User: The target is the ribosome maturation protein SBDS: PCCSQALEVIRQLKESMEIQRAHMRLRLVLPAKEAKRLKEKLKPLLQVVESEDFDEELEMVVLVDPGCFREIDELIRCETKGRGSLEVLNLKDVEEGEEKF

My starting nanobody is: DVQLVESGGGSVQAGGSLRLSCAASGKTDGIFLMGWFRQAPGKEREGVAAGMTDVPRTYYADSVKGRFTVSLDNAENTVYLQMNSLKPEDTALYYCAAFVDDYDYDGGFEAYYYWGQGTQVTVSS

Here is the predicted structure of the unmutated complex.
């Protein structure tokens, strides 16, 4: 998955630029029928699972590398035939040298 | 690097509309997602809306669905936020963000983001 590679290669010129490394905090809502299978496919794309609540649907709040955003979106959309949803909650800055959770 | 310039903020009464714009300039060829975040005093910064640059996919916070529409003009590297049916709780400093991948970096894929300085939206009751 692209997330682990992105973390290993982050050594850009940093100073004097308003560029920042961040994780995106996403809220995922996955239909119950697809939840278990989709959660397994998502696992390697997620940096941190901050919460998980299974009521009528599986709701997850996760931190992801923005570089994996497209793959996560496509996976959810395709596997749930558009019934799953994704919301961008905010960004969490990653301090240099910070490791995965 | 990328410079982002927001415009369109202002004061409006509840129920009103505003349209925000954000133009990106500089090294814009790696931008894959542009969007809007907001922060009200004493609150955490939150995502509002975003759109991909290469496919027609958009994302919205639940609190703004049906009222706000994000759109992109790829030829101008500009993202817009049409805000309708504004509520006092929409009052915040609105930030444009652009997410850039850097495939020129050896060994892999990585992504960065840039912020603008923000534009104030104030909705009076």

How does it sit on the target?

Model: Every structure and binding effect here is a computational prediction, not a measurement. Numbering is sequential along each chain, with no antibody scheme.

The binder's CDR1 and CDR2 loops lie against the target helix carrying P66, F69, R70, D73 and E74. Its framework meets the target strand from E87 to L91, while CDR3 reaches across target P66, L91 and the strand around Q20. This design is our first template, the running best on which each step is made.

User: Does it bind better with F to E at position 109 and A to S at position 111?

Model: No, predicted binding is about the same, so the template stays. In CDR3, S111 keeps alanine's contact with target P66 and adds hydrogen bonds to D65 and the G67 backbone. E109 loses phenylalanine's contact with target G67 and its backbone hydrogen bond to A6, and binder D1 leaves target M17. Gains and losses may cancel.

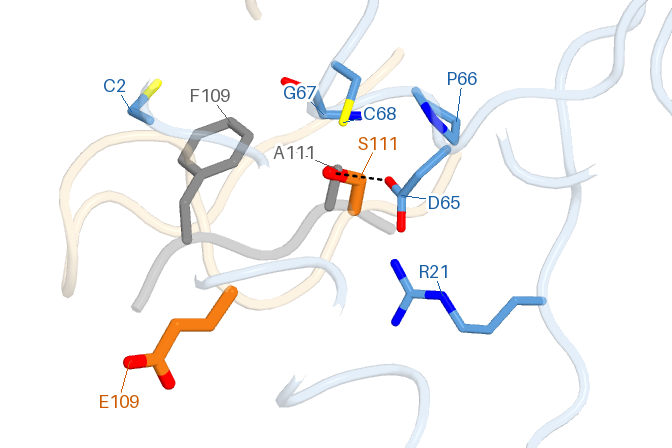
A to S at position 111 and F to E at position 109, with old side chains gray, new ones orange and target residues, including D65, P66 and G67, blue. In every panel, a dashed line is a polar contact in that particular model; some don't hold up in repeat predictions, and the text doesn't count them.

User: What's the likely effect of Y to D at position 113?

Model: A predicted loss in binding. This CDR3 tyrosine hydrogen-bonds to target Q20 and rests against Q20, A22 and L91. The variant has no reliable pose, but a short, charged side chain probably suits that partly nonpolar patch poorly.

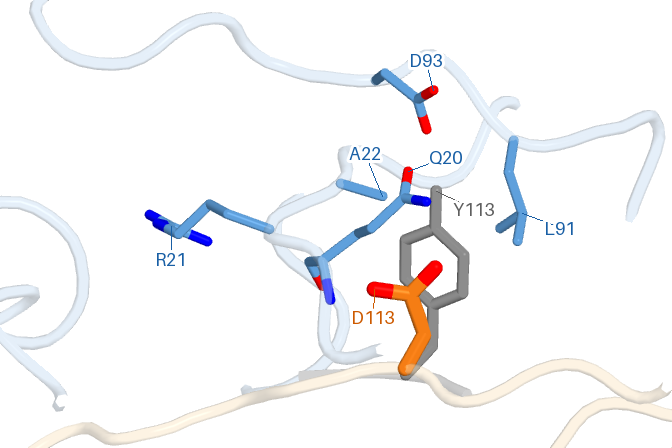
Y to D at position 113, overlaid on the template's pose near target Q20, A22 and L91.

User: Stronger or weaker with R to E at position 57 and E to L at position 110?

Model: Weaker, by prediction. Binder R57 in CDR2 forms salt bridges with target D73 and E74, whereas binder E110 only grazes target A6. Charge reversal at 57 is a plausible cause, though the mutations come together and the new pose is uncertain.

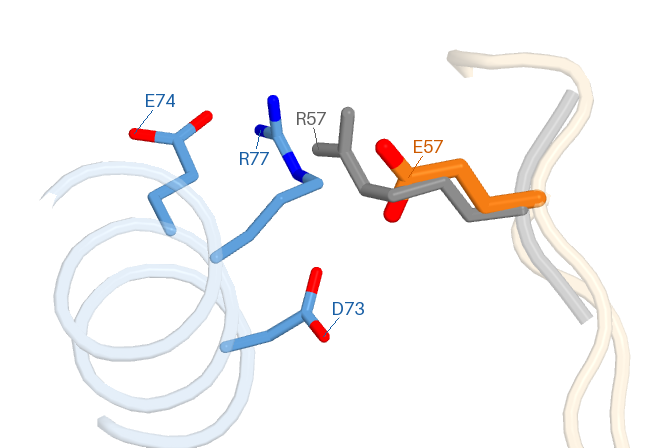
R to E at position 57, overlaid on the template's pose near target D73, E74 and R77.

User: Is the interaction likely to be reinforced by Y to D at position 105?

Model: No, it is predicted to stay much as it is, so the template is unchanged. The CDR3 tyrosine only brushes target I10, and aspartate finds no steady partner. The pose shifts, but this side chain seems to contribute little.

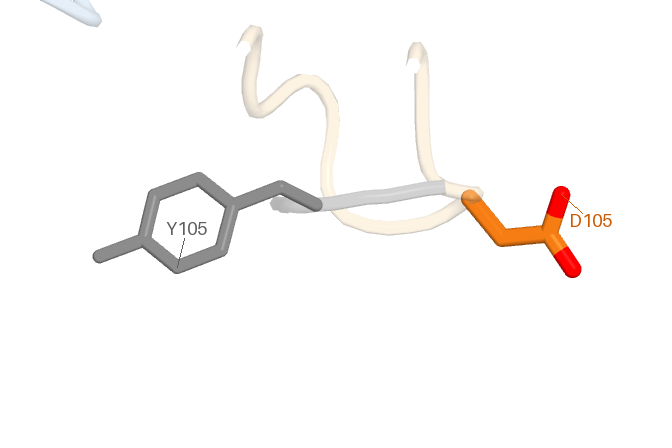
Y to D at position 105, with the old binder overlaid on the new pose and no target residue close enough to draw.

User: Do Y to R at position 59 and Y to D at position 112 make it a weaker binder?

Model: Yes, weaker in the prediction. Binder Y59 in CDR2 lies against target F69, D73 and L86 and hydrogen-bonds to D73, while binder Y112 in CDR3 covers target I19. The variant cannot be placed confidently; either new charge may be unwelcome beside those hydrophobic residues.

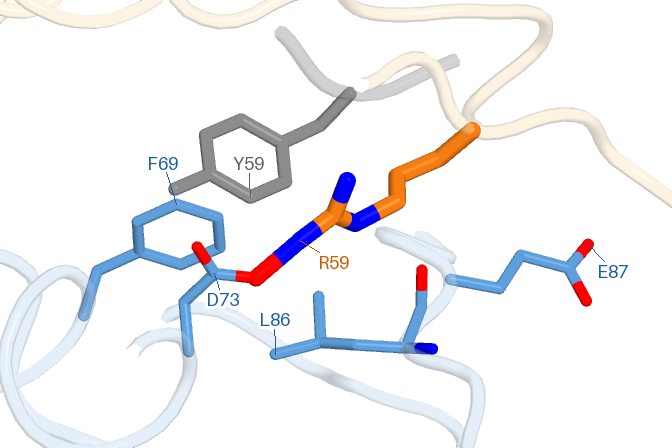
Y to R at position 59, near target F69, D73 and L86.

User: Can I order D to Q at position 101 without worrying about losing binding?

Model: Yes, as far as predictions go: binding should improve, and this becomes the template. The CDR3 aspartate has no steady target contact and glutamine merely skims target G67, so direct contacts don't explain the gain.

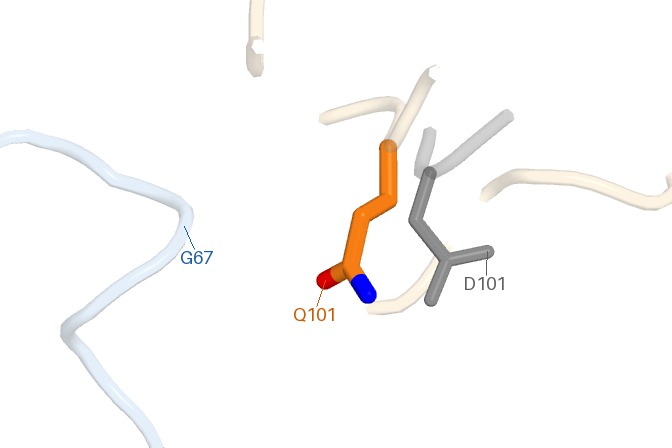
D to Q at position 101, near target G67.

User: Does the new template bind better with D to E at position 102?

Model: No, computed binding is about the same, and D102 stays. Neither acid holds a steady target contact from this CDR3 position. Binder Y113 loses a hydrogen bond to target Q20 without evident cost.

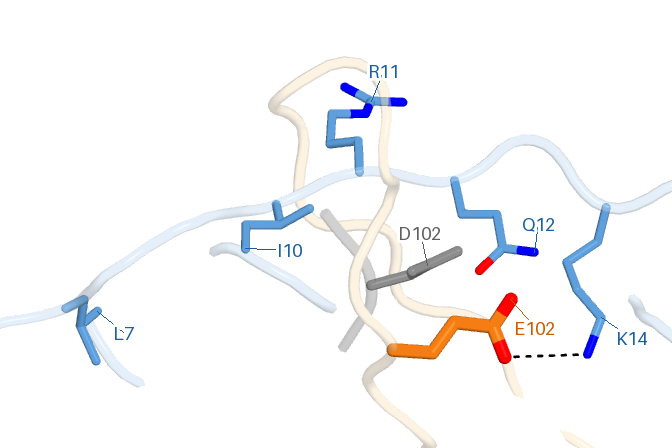
D to E at position 102, with target I10, R11 and K14.

User: What's the likely effect of R to I at position 57?

Model: A large predicted loss, with no dependable pose. Isoleucine cannot replace arginine's salt bridges to target D73 and E74. This mutation stands alone, so it is better evidence that the acidic helix face favors a positive partner.

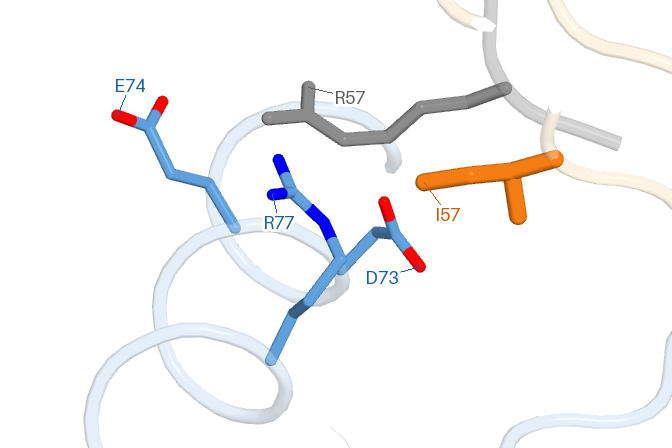
R to I at position 57, near target D73, E74 and R77.

User: Pick the word for Y to M at position 59 with Y to W at position 113: stronger or weaker?

Model: Weaker, by a wide predicted margin. Methionine removes the ring lying on target F69 and L86, and tryptophan may be too bulky beside target Q20, A22 and L91. The pose is unresolved, and neither mutation can be blamed alone.

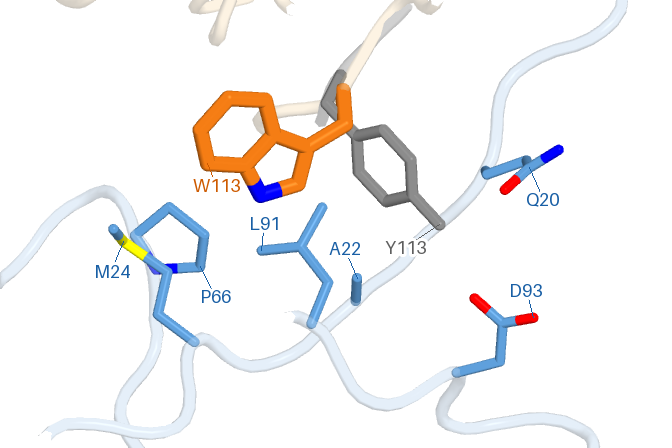
Y to W at position 113, overlaid on the template's pose near target Q20, A22 and L91.

User: Would F to N at position 32 and L to P at position 33 reinforce the interaction?

Model: No, it is expected to be severely undermined. In CDR1, F32 rests on target P66 and L33 on target F69. No convincing pose emerges; asparagine gives up hydrophobic surface, and proline may also distort the backbone.

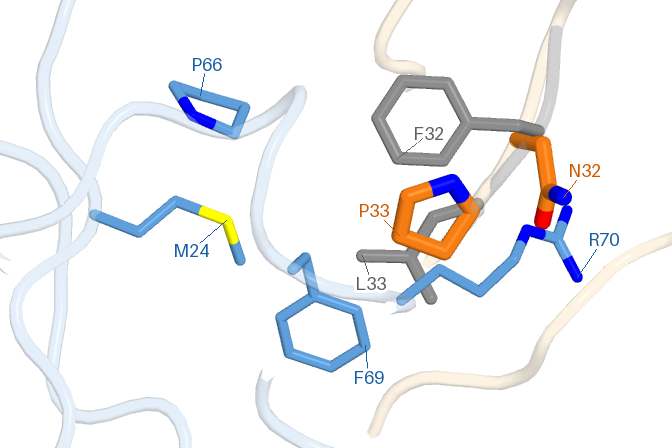
F to N at position 32 and L to P at position 33, overlaid on the template's pose near target P66 and F69.

User: I wonder whether Y to F at position 59 with Y to N at position 112 weakens binding.

Model: Predicted binding is not weaker, just equivalent, so neither is kept. F59 still lies against target F69, D73 and L86 without the hydrogen bond, suggesting that the ring matters more than the hydroxyl. N112 only brushes target I19, Q20 and R21, where tyrosine sits firmly on I19. The pose shifts, and binder Y113 loses its hydrogen bond to target Q20.

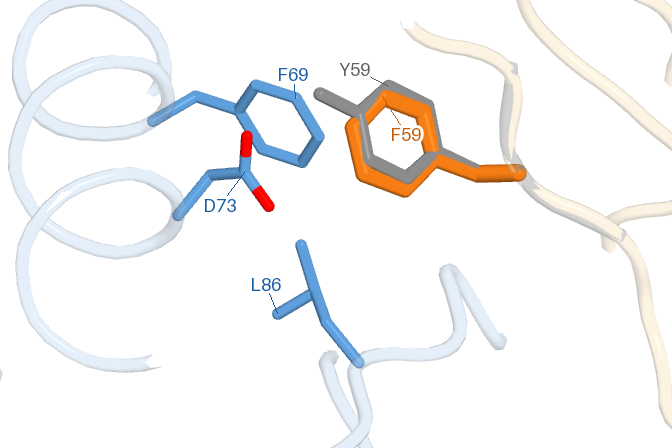
Y to F at position 59, with the old binder overlaid on the new pose near target F69, D73 and L86.

User: Can I order F to K at position 99 with D to K at position 104 without losing binding?

Model: No, predicted binding drops sharply. In CDR3, F99 nestles against target M24, P66 and L91, while D104 has no steady target partner. Lysine in that hydrophobic cluster is the likelier problem, though it isn't tested alone and the pose is uncertain.

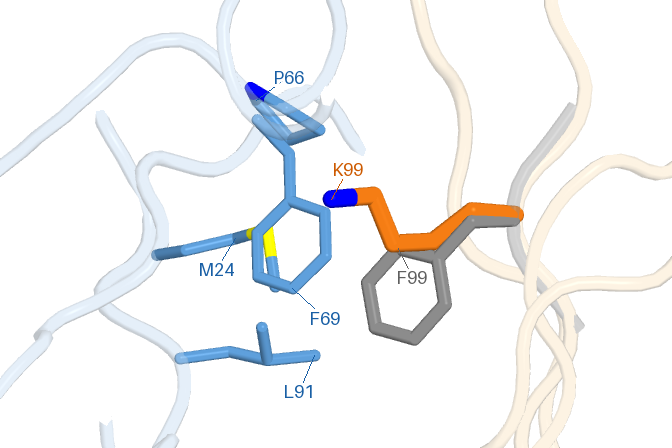
F to K at position 99, overlaid on the template's pose near target M24, P66 and L91.

User: Does it bind better with Y to N at position 113?

Model: No, it is predicted to bind worse, with no trustworthy pose. The template's tyrosine hydrogen-bonds to target Q20 and D93 and contacts A22 and L91. Neutral asparagine falls short as aspartate does, which points to lost nonpolar contact more than charge alone.

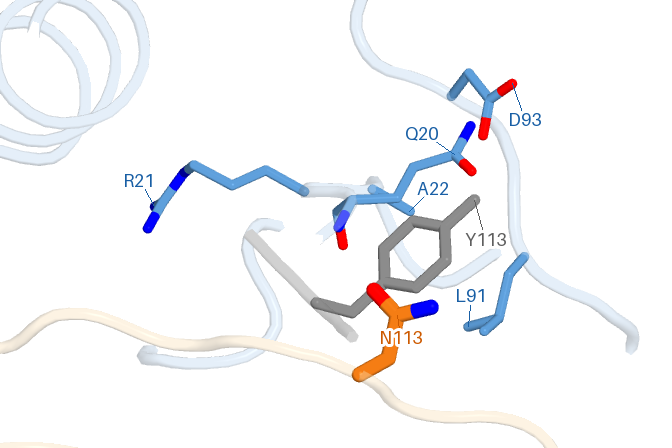
Y to N at position 113, near target Q20, A22, L91 and D93.

User: What's the likely effect of Q to E at position 101?

Model: No real change in computed binding, so Q101 stays. Where glutamine skims target G67, glutamate forms a salt bridge with target R70. However, the pose shifts, and binder Y112 and Y113 lose their hold on target I19 and Q20 respectively, perhaps offsetting it.

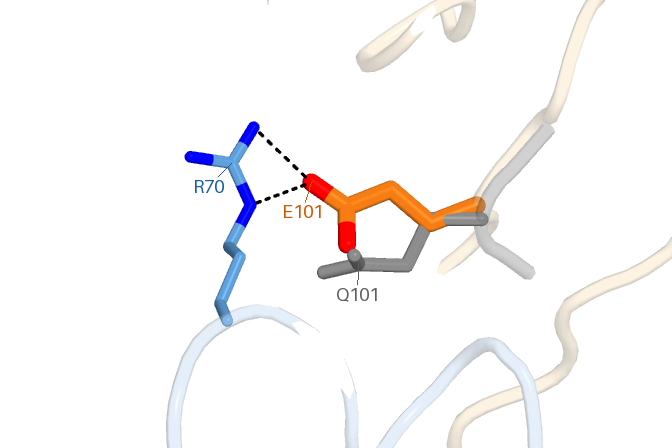
Q to E at position 101, with the old binder overlaid on the new pose near target R70.

User: Stronger or weaker with R to D at position 57 and Y to D at position 113?

Model: Far weaker in the prediction, with no reliable placement. D57 would face the target's D73 and E74 with like charge in place of salt bridges, and D113 gives up the ring against target A22 and L91. Both fit the earlier steps.

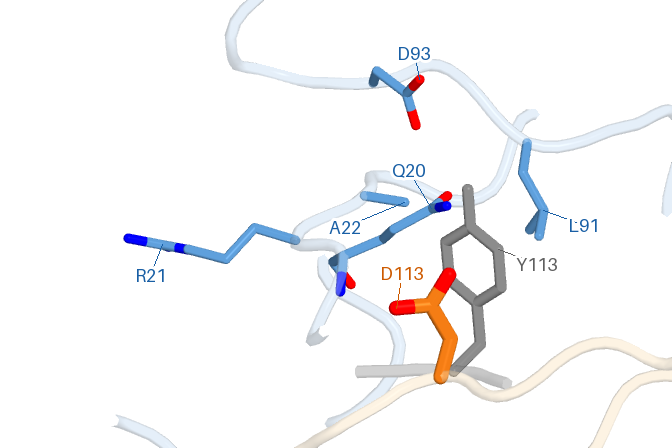
Y to D at position 113, overlaid on the template's pose near target Q20, L91 and D93.

User: Is the interaction likely to be reinforced by Y to V at position 113?

Model: Yes, it is predicted to be reinforced, and V113 joins Q101 in the template. Valine gives up tyrosine's contacts with target A22 and D93 but still touches L91, and now bonds to Q20 backbone to backbone. Binder E110 also gains a salt bridge with target R21. A compact, nonpolar residue that favors strand geometry may suit this spot better than polar or bulky ones.

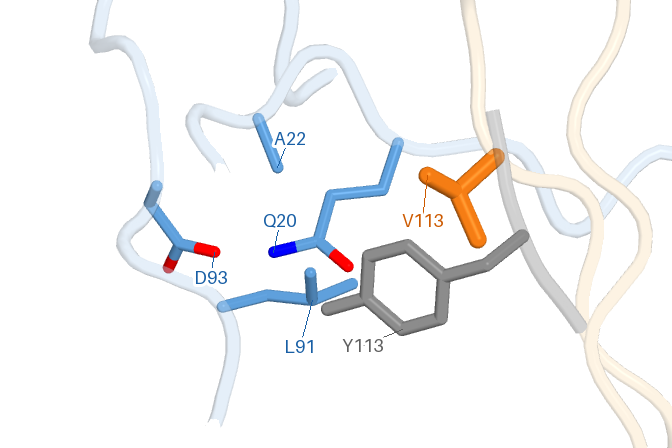
Y to V at position 113, near target Q20, A22 and L91.

User: Do F to Y at position 109 and Y to V at position 112 make it a weaker binder?

Model: Not weaker, just equivalent as modelled, so the template stays. Position 109 goes from grazing target D65 to grazing G67, C68 and E71 as well, and position 112 trades target R21 for I19. Binder A111 gains a backbone hydrogen bond to target D65, with no clear benefit.

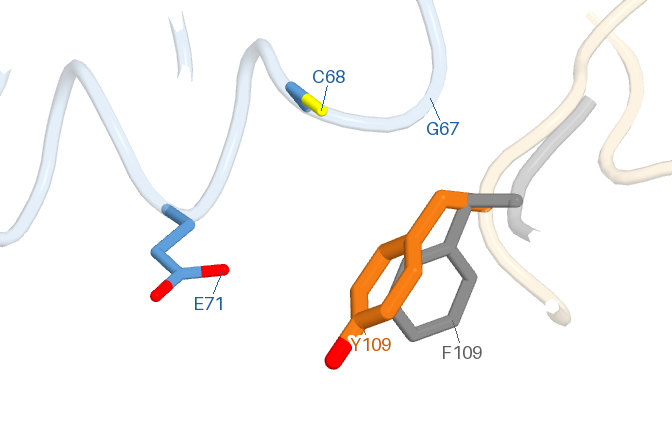
F to Y at position 109, with the old binder overlaid on the new pose near target G67, C68 and E71.

User: Can I order L to V at position 33 without worrying about binding?

Model: No, binding is expected to fall steeply, and the pose becomes uncertain. Leucine reaches target F69. Valine is also hydrophobic, but it is shorter and branches nearer the backbone, so reach and shape probably matter here.

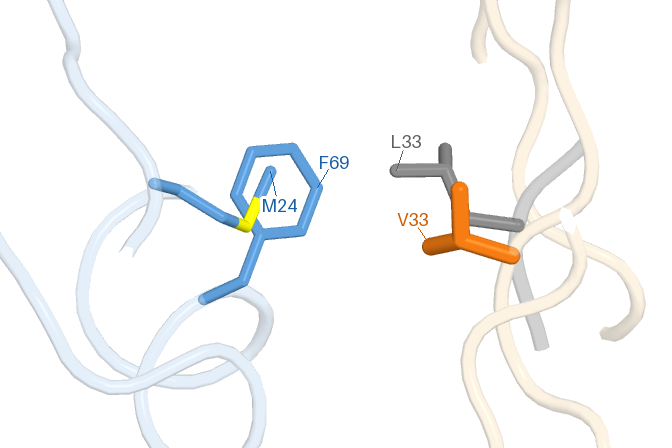
L to V at position 33, near target M24 and F69.

User: Does it bind better with A to S at position 111 and Y to W at position 112?

Model: Yes, predicted binding is better, and both enter the template. S111 retains the contact with target P66 and adds hydrogen bonds to D65 and the G67 backbone. W112 spreads over target I19, Q20 and R21, where tyrosine rests on R21 alone. Neither mutation is isolated, and S111 brings no net gain alongside E109 in the first step, so credit goes to the pair.

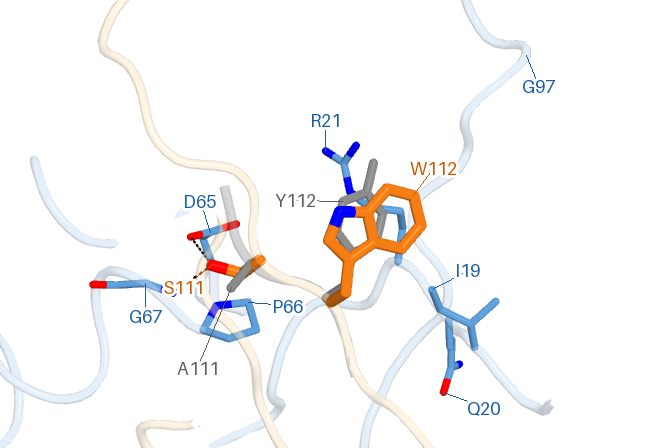
A to S at position 111 and Y to W at position 112, near target I19, Q20, R21, D65, P66 and G67.

User: Which design is best overall?

Model: The best is the current template: DVQLVESGGGSVQAGGSLRLSCAASGKTDGIFLMGWFRQAPGKEREGVAAGMTDVPRTYYADSVKGRFTVSLDNAENTVYLQMNSLKPEDTALYYCAAFVQDYDYDGGFESWVYWGQGTQVTVSS

It carries D to Q at position 101, A to S at position 111, Y to W at position 112 and Y to V at position 113, all in CDR3. Its predicted binding is far better than the starting design's, and its interface is modelled with confidence.

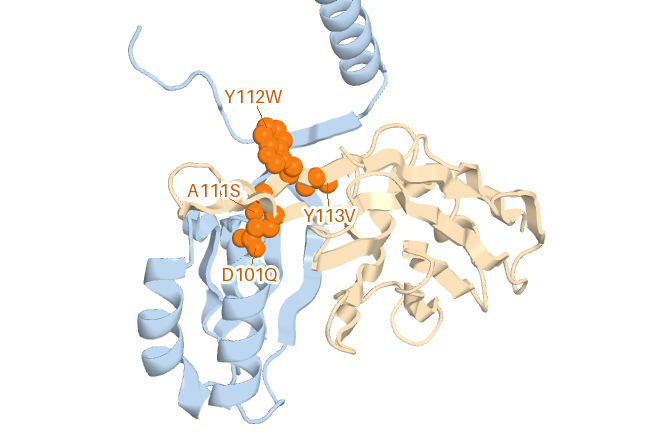
The whole final complex, with the target pale blue, the binder pale orange and side chains that differ from the start as orange spheres.

User: What does this target want from a binder?

Model: Against the target helix, the predictions favor arginine at binder position 57 for target D73 and E74, and leucine at 33 for target F69. Paired mutations suggest, less firmly, aromatic rings at 59 for target F69 and L86, at 32 for target P66, and at 99 for target M24, P66 and L91. The framework's contacts with target V88 to L91 persist but are untested.

In CDR3, they favor neutral glutamine at 101 over aspartate, and compact valine at 113 beside target L91, with its backbone paired to Q20. They also favor a small hydrogen-bonding serine at 111 near target D65, together with a broad tryptophan at 112 over target I19 to R21. Binder positions 102, 105 and 109 appear more tolerant.

The predictions argue against removing the positive charge at 57, shortening 33, placing small polar residues at 113 or, more tentatively, putting charges into the hydrophobic contacts at 59 and 99.